# Fitting an antibody to a putative pterin-4-alpha-carbinolamine dehydratase

A binder for this site had to cover a chemically mixed surface, where aromatic rings and small aliphatic groups lay among charged side chains and exposed backbone. Every polar group it buried would give up water and need a partner in return. The target was a putative pterin-4-alpha-carbinolamine dehydratase from Spongiibacteraceae, and the binder was an antibody Fv. Nothing was assayed: all structures and effects on binding were predicted by a model.

Target sequence: MSEIAALSDTEVQARLESHNEWALQGSKLYRRLVFEDFVHAFGFMTQIAIVAEKIDHHPEWANVYRTVDIYLTTHEAGGVSERDFELLEKIEHLIGDR

Starting antibody: VH: EVQLVESGGGLVQPGGSLRLSCAASGFFFFGYPIHWVRQAPGKGLEWVAYIFAIMGIPYYADSVKGRFTISADTSKNTAYLQMNSLRAEDTAVYYCARDDLDDTPVAGSVLTFGYWGQGTLVTVSS VL: DIQMTQSPSSLSASVGDRVTITCRASQSVNNYLAWYQQKPGKAPKLLIYSTSNLQSGVPSRFSGSRSGTDFTLTISSLQPEDFATYYCQQYFSTPYTFGQGTKVEIK

Folding the sequences together gives this model.
């Protein structure tokens, strides 16, 4: 199994120019989403869970009522990797299909 | 109503320690990042640290890393800033602030400091 | 770290004037730029977030805009209550950083 390399902060910042709803907090990609109510928030997390399991890469996240906080990082890389951007793009696709 | 109240400021000698408190009310403390921002007399604002209690994630500015520790006690709805090895340049009014704004639509983004405390003065002087 | 360079450091203006304050980021911060107002002895008050969105309760005479890494706060018609110090802040990446501030004084 190949080891996954962390992207530099410069590379991550450059990639985030085309993903302008995400920020770089503590060397992790971060986004907060606020939904109409709890059911919409939880339903969205369920959609993410399906795609995350499919690609075997999972977010660090929390839900409080209608708020979902999402952090993406690759622990074995010690930072943000291409795997995080793969999941980011899946999440953005799910947001767009709403 | 959202309220943040700082306490624990005072006069301390260089090399000393102080612990600041930020008591929160009117919101679910666990679910919001809490920040410390300081302002030296007659100077601008400087971000110091944050903690996001539900995620257990603290972050520090380089100027305080290794000397300051931010923590949270969710049972008391209070964030703390433990300041050790204090220097003259740490003299400032210390504000706590909540990361988040009014309700945002579904495609909301990272939010910033919509709510601030009144500040507490820390003076580091011989 | 991302440096925020704010200008001017101070200005004098009359009630009714159009006031413009600029803030330049040393590298891209996307739209994660906020503006704060601070009066003496008080905590900062958020005016604008995400470059151009007015915080609830902020008068419509305040507006924000972006051109690349240059950000602008505009007060279209200055009012007596607008005499204060203004700060920009990036919140794109930690450490979050502020501009040095712009003091707006009454003429």
């Amino acid at each position: 199994m190949s080891e996954i390399a962390a992207l530099s902060d410069t590379e991550v910042q450059a990639r985030l120019e085309s993903h302008n709803e995400w920020a770089l907090q503590g060397s992790k990609l971060y986004r907060r989403l606020v939904f109409e109510d709890f059911v919409h928030a939880f339903g969205f997390m369920t959609q993410i869970a399906i795609v995350a399991e499919k690609i075997d890469h999972h977010p660090e996240w929390a839900n409080v009522y209608r708020t979902v906080d999402i952090y993406l990082t690759t622990h074995e890389a010690g930072g943000v990797s291409e795997r995080d951007f793969e999941l980011l793009e899946k999440i953005e696709h799910l947001i767009g299909d709403r | 109503e959202v309220q943040l109240v700082e306490s624990g400021g005072g006069l301390v000698q260089p090399g000393g320690s102080l612990r600041l408190s930020c008591a929160a009310s009117g919101f679910f403390f666990f679910g919001y990042p809490i920040h410390w921002v300081r302002q030296a007399p007659g100077k601008g604002l400087e971000w110091v640290a944050y903690i996001f209690a539900i995620m257990g994630i603290p972050y520090y500015a380089d100027s305080v890393k290794g000397r300051f520790t931010i923590s949270a006690d969710t049972s008391k709805n209070t964030a703390y800033l433990q300041m050790n090895s204090l220097r003259a340049e740490d003299t400032a009014v210390y504000y706590c602030a909540r990361d988040d704004l009014d309700d945002t639509p579904v495609a909301g983004s990272v939010l910033t400091f919509g709510y601030w405390g009144q500040g507490t003065l820390v003076t580091v002087s011989s | 770290d991302i440096q925020m360079t704010q200008s001017p450091s101070s200005l004098s203006a009359s009630v009714g004037d159009r006031v413009t304050i600029t803030c330049r980021a040393s590298q891209s911060v996307n739209n994660y730029l906020a503006w704060y107002q601070q009066k003496p002895g008080k905590a900062p008050k958020l005016l604008i977030y995400s470059t151009s969105n007015l915080q609830s309760g902020v008068p419509s005479r305040f507006s924000g805009s972006r051109s690349g890494t240059d950000f602008t706060l505009t007060i279209s018609s200055l009012q007596p209550e607008d005499f204060a110090t203004y700060y920009c802040q990036q919140y794109f990446s930690t450490p979050y950083t502020f501009g040095q501030g712009t003091k707006v004084e009454i003429k």

Numbering runs sequentially along each chain rather than following an antibody scheme. The heavy chain lay mainly over the target's strands, while the light chain reached a helix, a loop and the strand edge at target Leu24. Each mutant was built on, and compared with, the incumbent, the best design up to that point.

## Light-chain S93P

Light-chain Ser93, in CDR-L3, rested against target Leu24. S93P yielded a binder predicted to grip the target about as firmly as the incumbent, and was not adopted. Proline kept the same contact, suggesting that the serine hydroxyl contributed little.

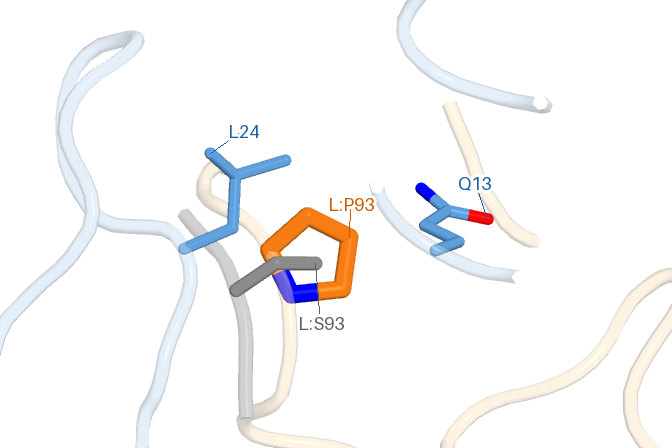
Light-chain S93P near target Gln13 and Leu24, with the old side chain gray, the new one orange and target residues blue. Each close-up shows one of several predicted models, with close polar atoms joined by dashes; some don't hold up in repeat predictions, and the text doesn't count them.

## Heavy-chain P33H

Heavy-chain Pro33, in CDR-H1, only grazed target Arg32. Against the incumbent, P33H raised predicted affinity and was carried forward. Histidine packed against target Tyr30 and hydrogen-bonded to target Tyr71, so a ring with polar nitrogens probably filled an underused space. Contacts also shifted elsewhere, with heavy-chain Leu101 reaching target Thr67 and heavy-chain Phe28 leaving target Val64.

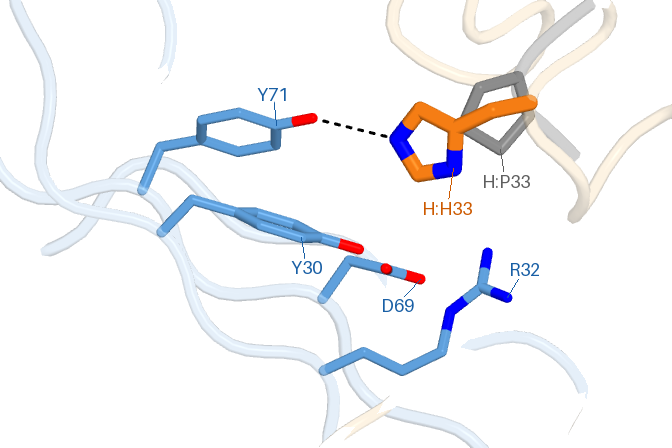
Heavy-chain P33H with target Tyr30, Arg32, Asp69 and Tyr71.

## Light-chain Y32F

Light-chain Tyr32, in CDR-L1, lay against target Glu21, Trp22 and Ala23 and hydrogen-bonded to the backbone from Asn20 to Trp22. The modelled grip of the Y32F mutant tightened, and it became the incumbent. Phenylalanine retained the packing without the hydrogen bonds. Those bonds may not have repaid the cost of stripping water from the hydroxyl.

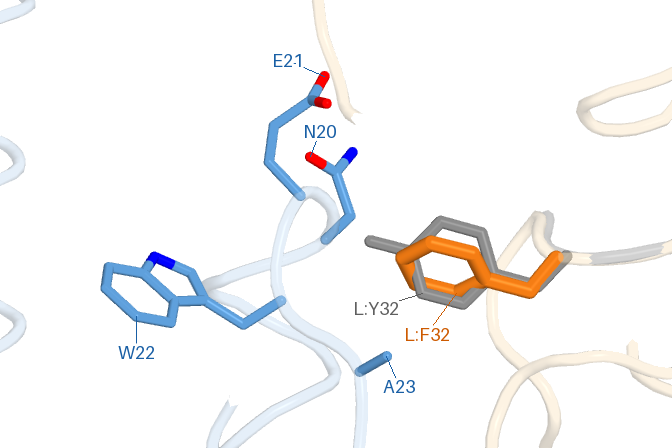
Light-chain Y32F with target Asn20, Glu21, Trp22 and Ala23.

## Heavy-chain P105E

Heavy-chain Pro105, in CDR-H3, touched target Glu36. P105E probably made no difference to binding, by the model's estimate, and proline stayed. The glutamate found no lasting partner, and heavy-chain Val106 lost its backbone hydrogen bond to target Val34, while heavy-chain Tyr59 gained one to the backbone of target Gln25. These shifts may have been minor or may have cancelled.

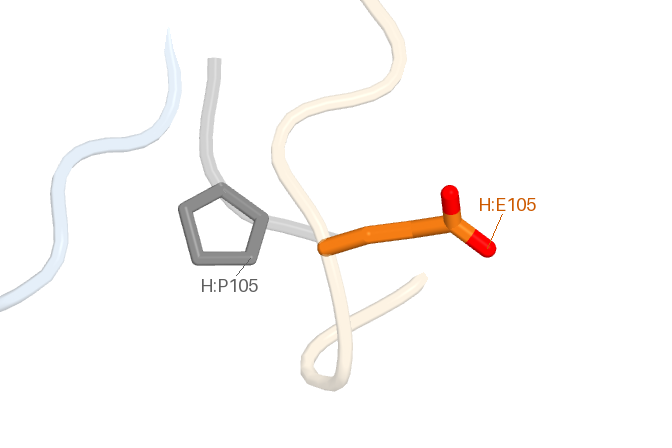
Heavy-chain P105E, with the old binder laid onto the new pose and no target residue near enough to draw.

## Heavy-chain G108A / light-chain F32H

Heavy-chain Gly108 skimmed target Glu21 and Arg32, while light-chain Phe32 packed against target Glu21, Trp22 and Ala23. Together, G108A/F32H compromised predicted affinity and were dropped. Alanine touched target Glu21, and histidine traded the ring packing for hydrogen bonds to the backbone of target Asn20 and Trp22. Light-chain Phe92 also lost packing. A preference for a nonpolar ring at light-chain position 32 would fit both this mutant and Y32F, although the alanine could share the blame.

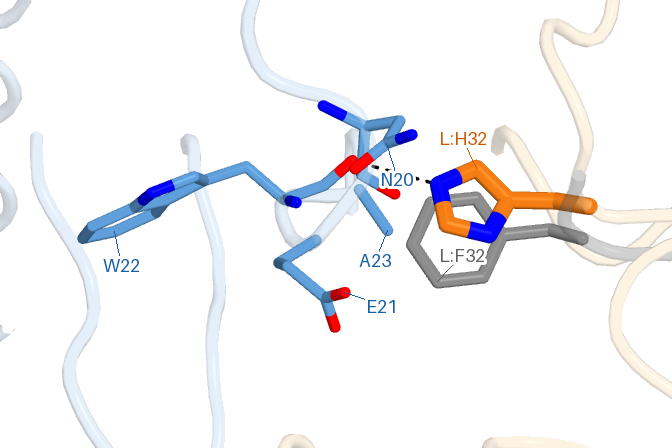
Light-chain F32H with target Asn20, Glu21, Trp22 and Ala23.

## Heavy-chain D102A / light-chain F92I

Heavy-chain Asp102 brushed target Val34. Light-chain Phe92 nestled among target Gln13, Leu16, Ala23 and Leu24, its backbone hydrogen-bonded to that of Leu24. D102A/F92I gave a binder expected to hold less firmly than the incumbent, and was set aside. Alanine made no steady contact, and isoleucine kept only the backbone bond. The shorter, branched side chain probably could not span the patch between helix and strand, though neither change was tried alone.

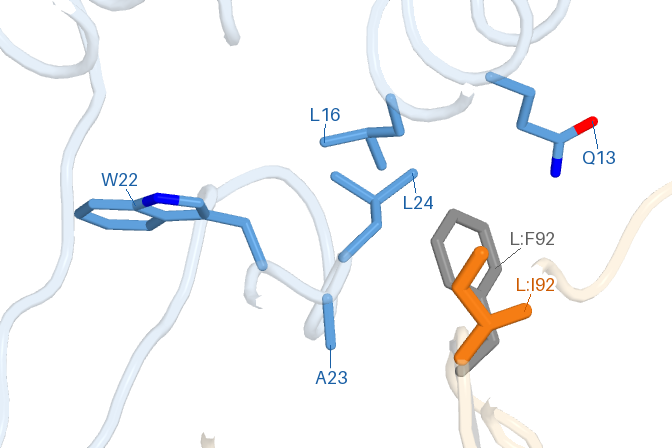
Light-chain F92I with target Gln13, Leu16, Trp22, Ala23 and Leu24.

## Light-chain N31S

Light-chain Asn31 made only glancing contact with target Asn20. N31S kept computed affinity near the incumbent's baseline and was not retained. Serine had no persistent partner, as might be expected at the rim of an interface, where one small polar residue can often replace another.

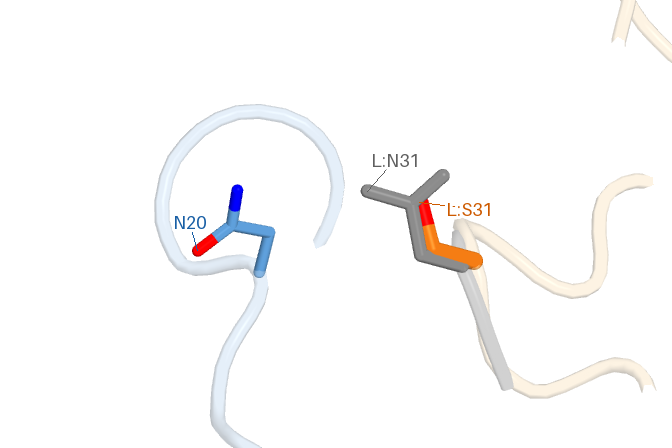
Light-chain N31S beside target Asn20.

## Heavy-chain M55L/T104E

Heavy-chain Met55, in CDR-H2, lay across target Glu60, Trp61, Ala62 and Tyr71, while heavy-chain Thr104, in CDR-H3, scarcely reached target Val34. The predicted grip of the M55L/T104E mutant tightened, and both changes entered the incumbent.

Leucine kept the contacts with target Trp61, Ala62 and Tyr71 but left Glu60. The new glutamate formed a salt bridge with target Arg66, which heavy-chain Asp103 relinquished. A less flexible hydrophobic side chain, a better placed carboxylate or both could explain the gain.

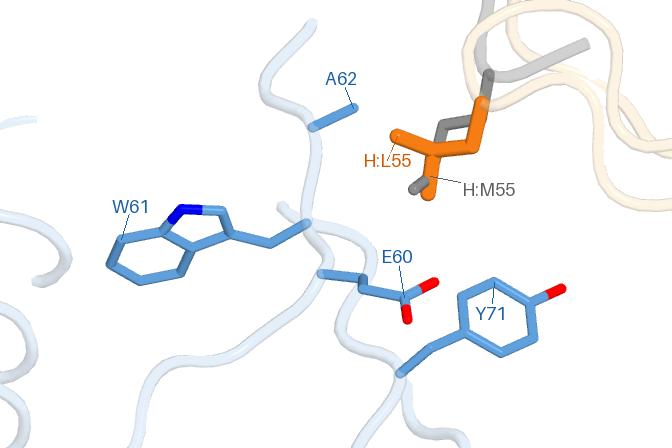
Heavy-chain M55L with target Glu60, Trp61, Ala62 and Tyr71.

## Light-chain S93A

Light-chain Ser93 still rested on target Leu24. The model indicated that S93A probably left binding unchanged, so serine remained. Alanine only brushed target Leu24 and Gln25. As with proline, removing the hydroxyl seemed to cost nothing.

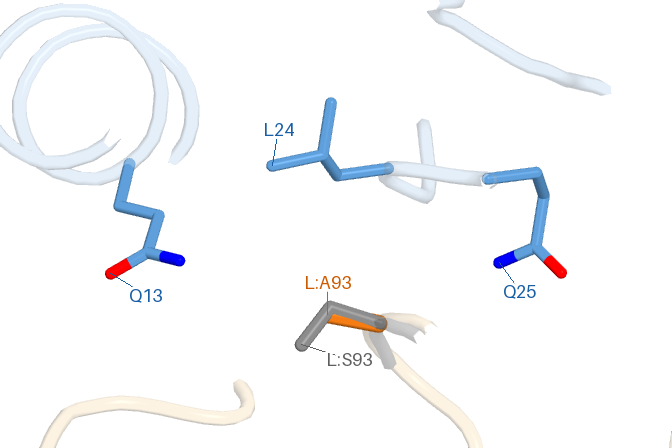
Light-chain S93A with target Gln13, Leu24 and Gln25.

## Heavy-chain Y59I

Heavy-chain Tyr59, in CDR-H2, packed against target Gln25 and Gly26 and hydrogen-bonded to the Gln25 backbone. Y59I spared predicted affinity without improving it, and was not taken up. Isoleucine preserved the packing and gave up the hydrogen bond, while heavy-chain Tyr50 gained one to target Tyr71. Covering this stretch may have mattered more than bonding to it.

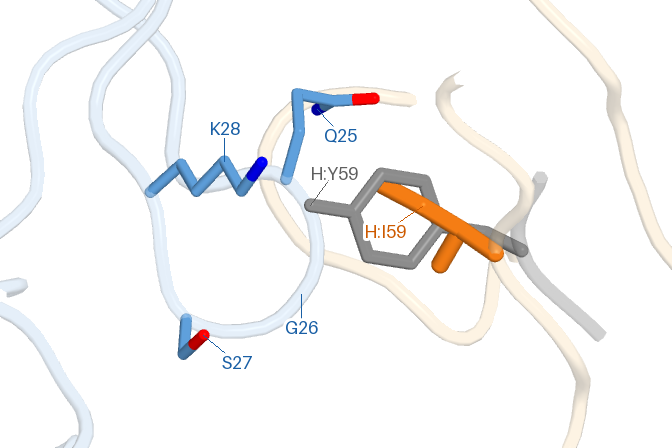
Heavy-chain Y59I with target Gln25, Gly26, Ser27 and Lys28.

## Heavy-chain L55K / light-chain F92Y

Heavy-chain Leu55 covered target Trp61, Ala62 and Tyr71, and light-chain Phe92 contacted target Gln13, Leu16, Ala23, Leu24 and Gln25. L55K/F92Y produced a binder predicted to grip far less firmly than the incumbent, and was discarded.

Lysine barely reached target Trp61, and nearby heavy-chain Ile57 came off target Tyr71. The new tyrosine lost its packing against target Gln13 and Leu24 and the backbone bond to Gln25. Adding polarity at separate hydrophobic contacts probably disturbed both, but this mutant alone could not apportion the loss.

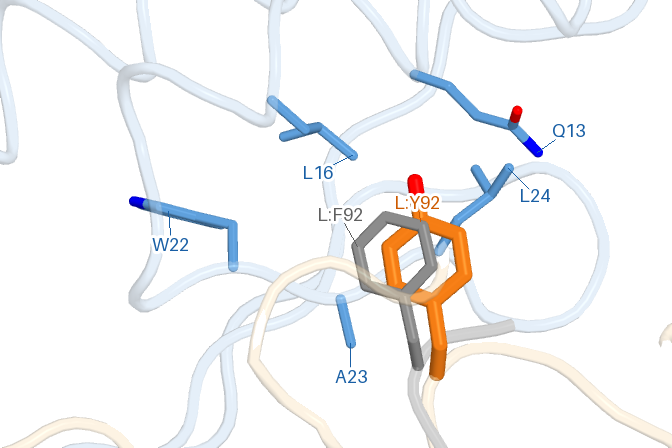
Light-chain F92Y with target Gln13, Leu16, Trp22, Ala23 and Leu24.

## Heavy-chain D100V

Heavy-chain Asp100, in CDR-H3, formed a salt bridge with target Arg32. Relative to the incumbent, D100V lowered modelled affinity and was rejected. Valine made no stable contact, and nothing else shifted appreciably. The loss most likely came from depriving the arginine of its counter-charge.

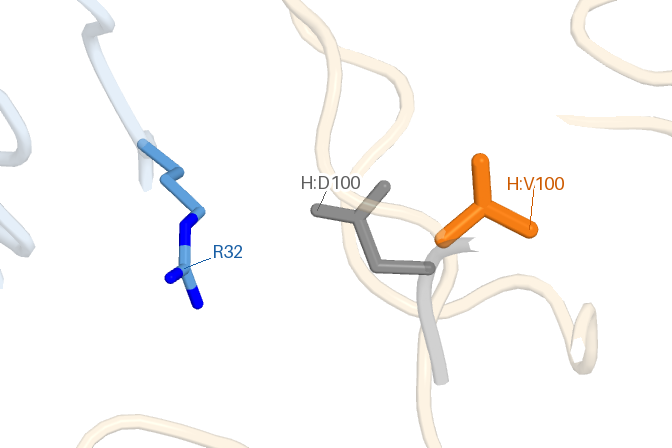
Heavy-chain D100V beside target Arg32.

## Light-chain N30K

Light-chain Asn30 hydrogen-bonded to the backbone of target Leu16 and leaned on target Asn20. The computed grip of the N30K mutant loosened, and asparagine was kept. Lysine packed against target Leu16 and Glu17, hydrogen-bonded to their backbone and formed a salt bridge with Glu17, though it left Asn20 and heavy-chain Val110 slipped off target Tyr30. The contacts did not readily explain the loss. Perhaps immobilizing and desolvating a long, charged side chain cost more than the new bonds returned.

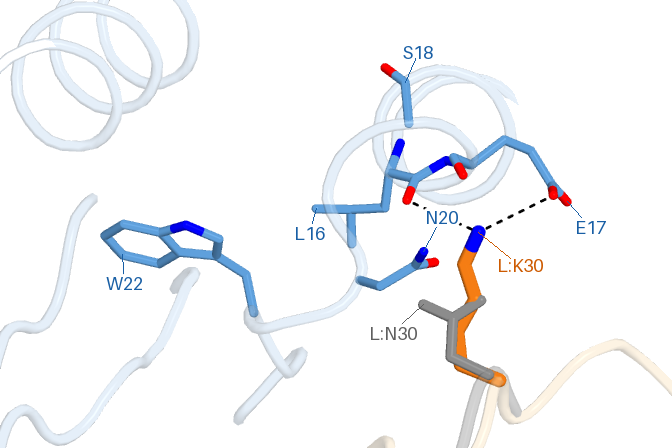
Light-chain N30K with target Leu16, Glu17, Ser18, Asn20 and Trp22.

## Heavy-chain L111F

Heavy-chain Leu111, in CDR-H3, sat against target Gln25 and Tyr30. L111F probably impaired binding, according to the model, and went no further. Phenylalanine touched the same residues, but heavy-chain Tyr59 lost its hold on target Gln25 and light-chain Asn30 left target Asn20. The larger ring may have crowded a space that leucine already filled.

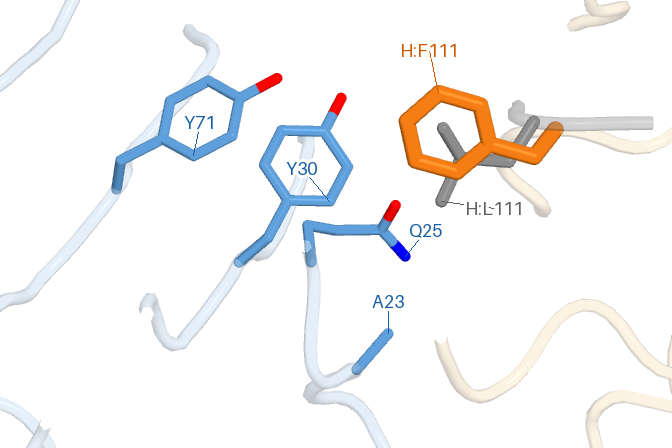
Heavy-chain L111F with target Ala23, Gln25, Tyr30 and Tyr71.

## Light-chain F92Y

Light-chain Phe92, whose ring touched target Gln13, Leu16, Ala23 and Leu24, was next changed to tyrosine on its own. F92Y compromised predicted affinity and was not kept. The backbone hydrogen bonds survived, but packing against target Gln13 and Leu24 again disappeared. Together with the isoleucine mutant, this suggested a patch closely matched to phenylalanine. The loss was smaller than with L55K/F92Y, implying that the lysine had carried a penalty of its own.

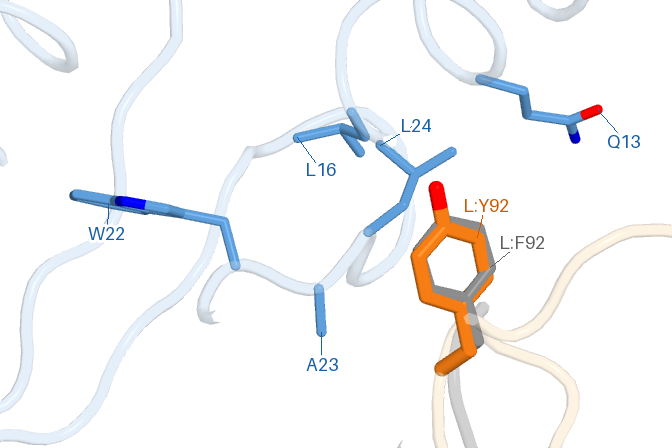
Light-chain F92Y with target Gln13, Leu16, Trp22, Ala23 and Leu24.

## Heavy-chain Y59H / light-chain Y91W

Heavy-chain Tyr59 covered target Gln25 and Gly26 and bonded to the Gln25 backbone, while light-chain Tyr91 grazed target Ala23 and Gln25. Y59H/Y91W yielded a binder expected to hold far less firmly than the incumbent, and was abandoned.

Histidine packed only against target Gly26, and tryptophan merely skimmed target Ala23. Heavy-chain Tyr50 lost its hydrogen bond to target Gln25, and heavy-chain Val110 left target Tyr30 and Arg32. The bulky indole may have displaced its neighbours, or histidine may have lacked the packing that isoleucine preserved. Their effects could not be separated.

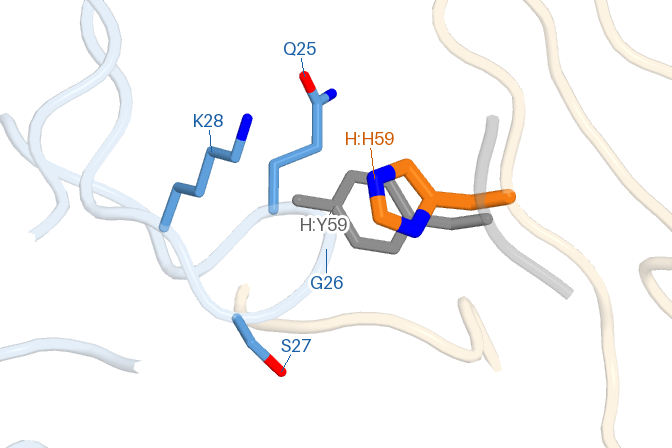
Heavy-chain Y59H with target Gln25, Gly26, Ser27 and Lys28.

## Heavy-chain I57R

Heavy-chain Ile57, in CDR-H2, packed against target Tyr71. With the incumbent as baseline, I57R lowered predicted affinity and was not adopted. Arginine formed a salt bridge with target Glu60 but gave up Tyr71 and came close to the like-charged target Lys28. Heavy-chain Tyr59 also lost contact with target Gln25. Repulsion and lost packing probably outweighed the new ion pair.

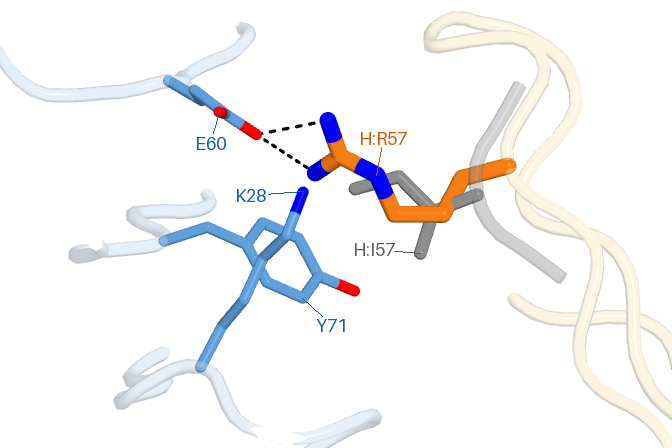
Heavy-chain I57R with target Lys28, Glu60 and Tyr71.

## What the site asked of a binder

The best design combined heavy-chain P33H/M55L/T104E with light-chain Y32F. It was predicted to bind far better than the starting antibody, with a confidently modelled interface.

Final antibody: VH: EVQLVESGGGLVQPGGSLRLSCAASGFFFFGYHIHWVRQAPGKGLEWVAYIFAILGIPYYADSVKGRFTISADTSKNTAYLQMNSLRAEDTAVYYCARDDLDDEPVAGSVLTFGYWGQGTLVTVSS VL: DIQMTQSPSSLSASVGDRVTITCRASQSVNNFLAWYQQKPGKAPKLLIYSTSNLQSGVPSRFSGSRSGTDFTLTISSLQPEDFATYYCQQYFSTPYTFGQGTKVEIK

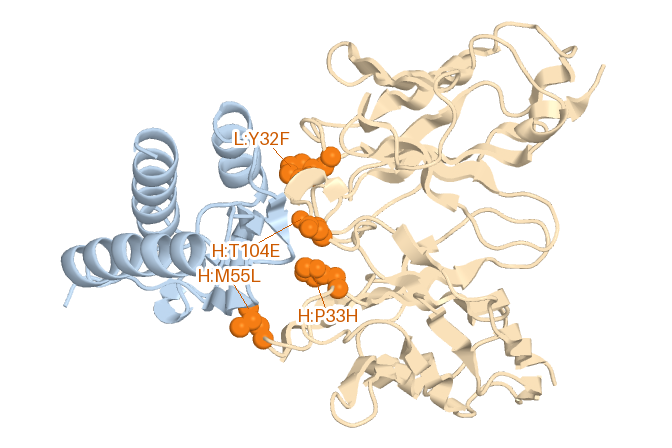
The final complex, with the target pale blue, the binder pale orange and side chains that differ from the start as orange spheres.

The predictions favored well-fitted, uncharged side chains over the target's hydrophobic patches. In the light chain, that meant Phe32 against target Trp22 and Ala23, and Phe92 between the helix and target Leu24. In the heavy chain, it meant Leu55 and Ile57 around target Tyr71, and leucine rather than phenylalanine at position 111.

Polar groups were favored where they had a well-placed partner. Heavy-chain His33 bonded to target Tyr71 while packing against Tyr30, heavy-chain Asp100 paired with target Arg32, and light-chain Asn30 met the backbone of target Leu16. Heavy-chain Glu104 paired with target Arg66, although its benefit was never separated from that of Leu55. Light-chain positions 31 and 93 and heavy-chain position 105 tolerated the changes tried, and heavy-chain position 59 accepted isoleucine.

The predictions argued against hydroxyls on the light-chain rings at 32 and 92, added bulk near target Gln25, and positive charge at heavy-chain positions 55 and 57 or light-chain position 30. On this surface, a new hydrogen bond or salt bridge was a poor trade when it displaced existing packing.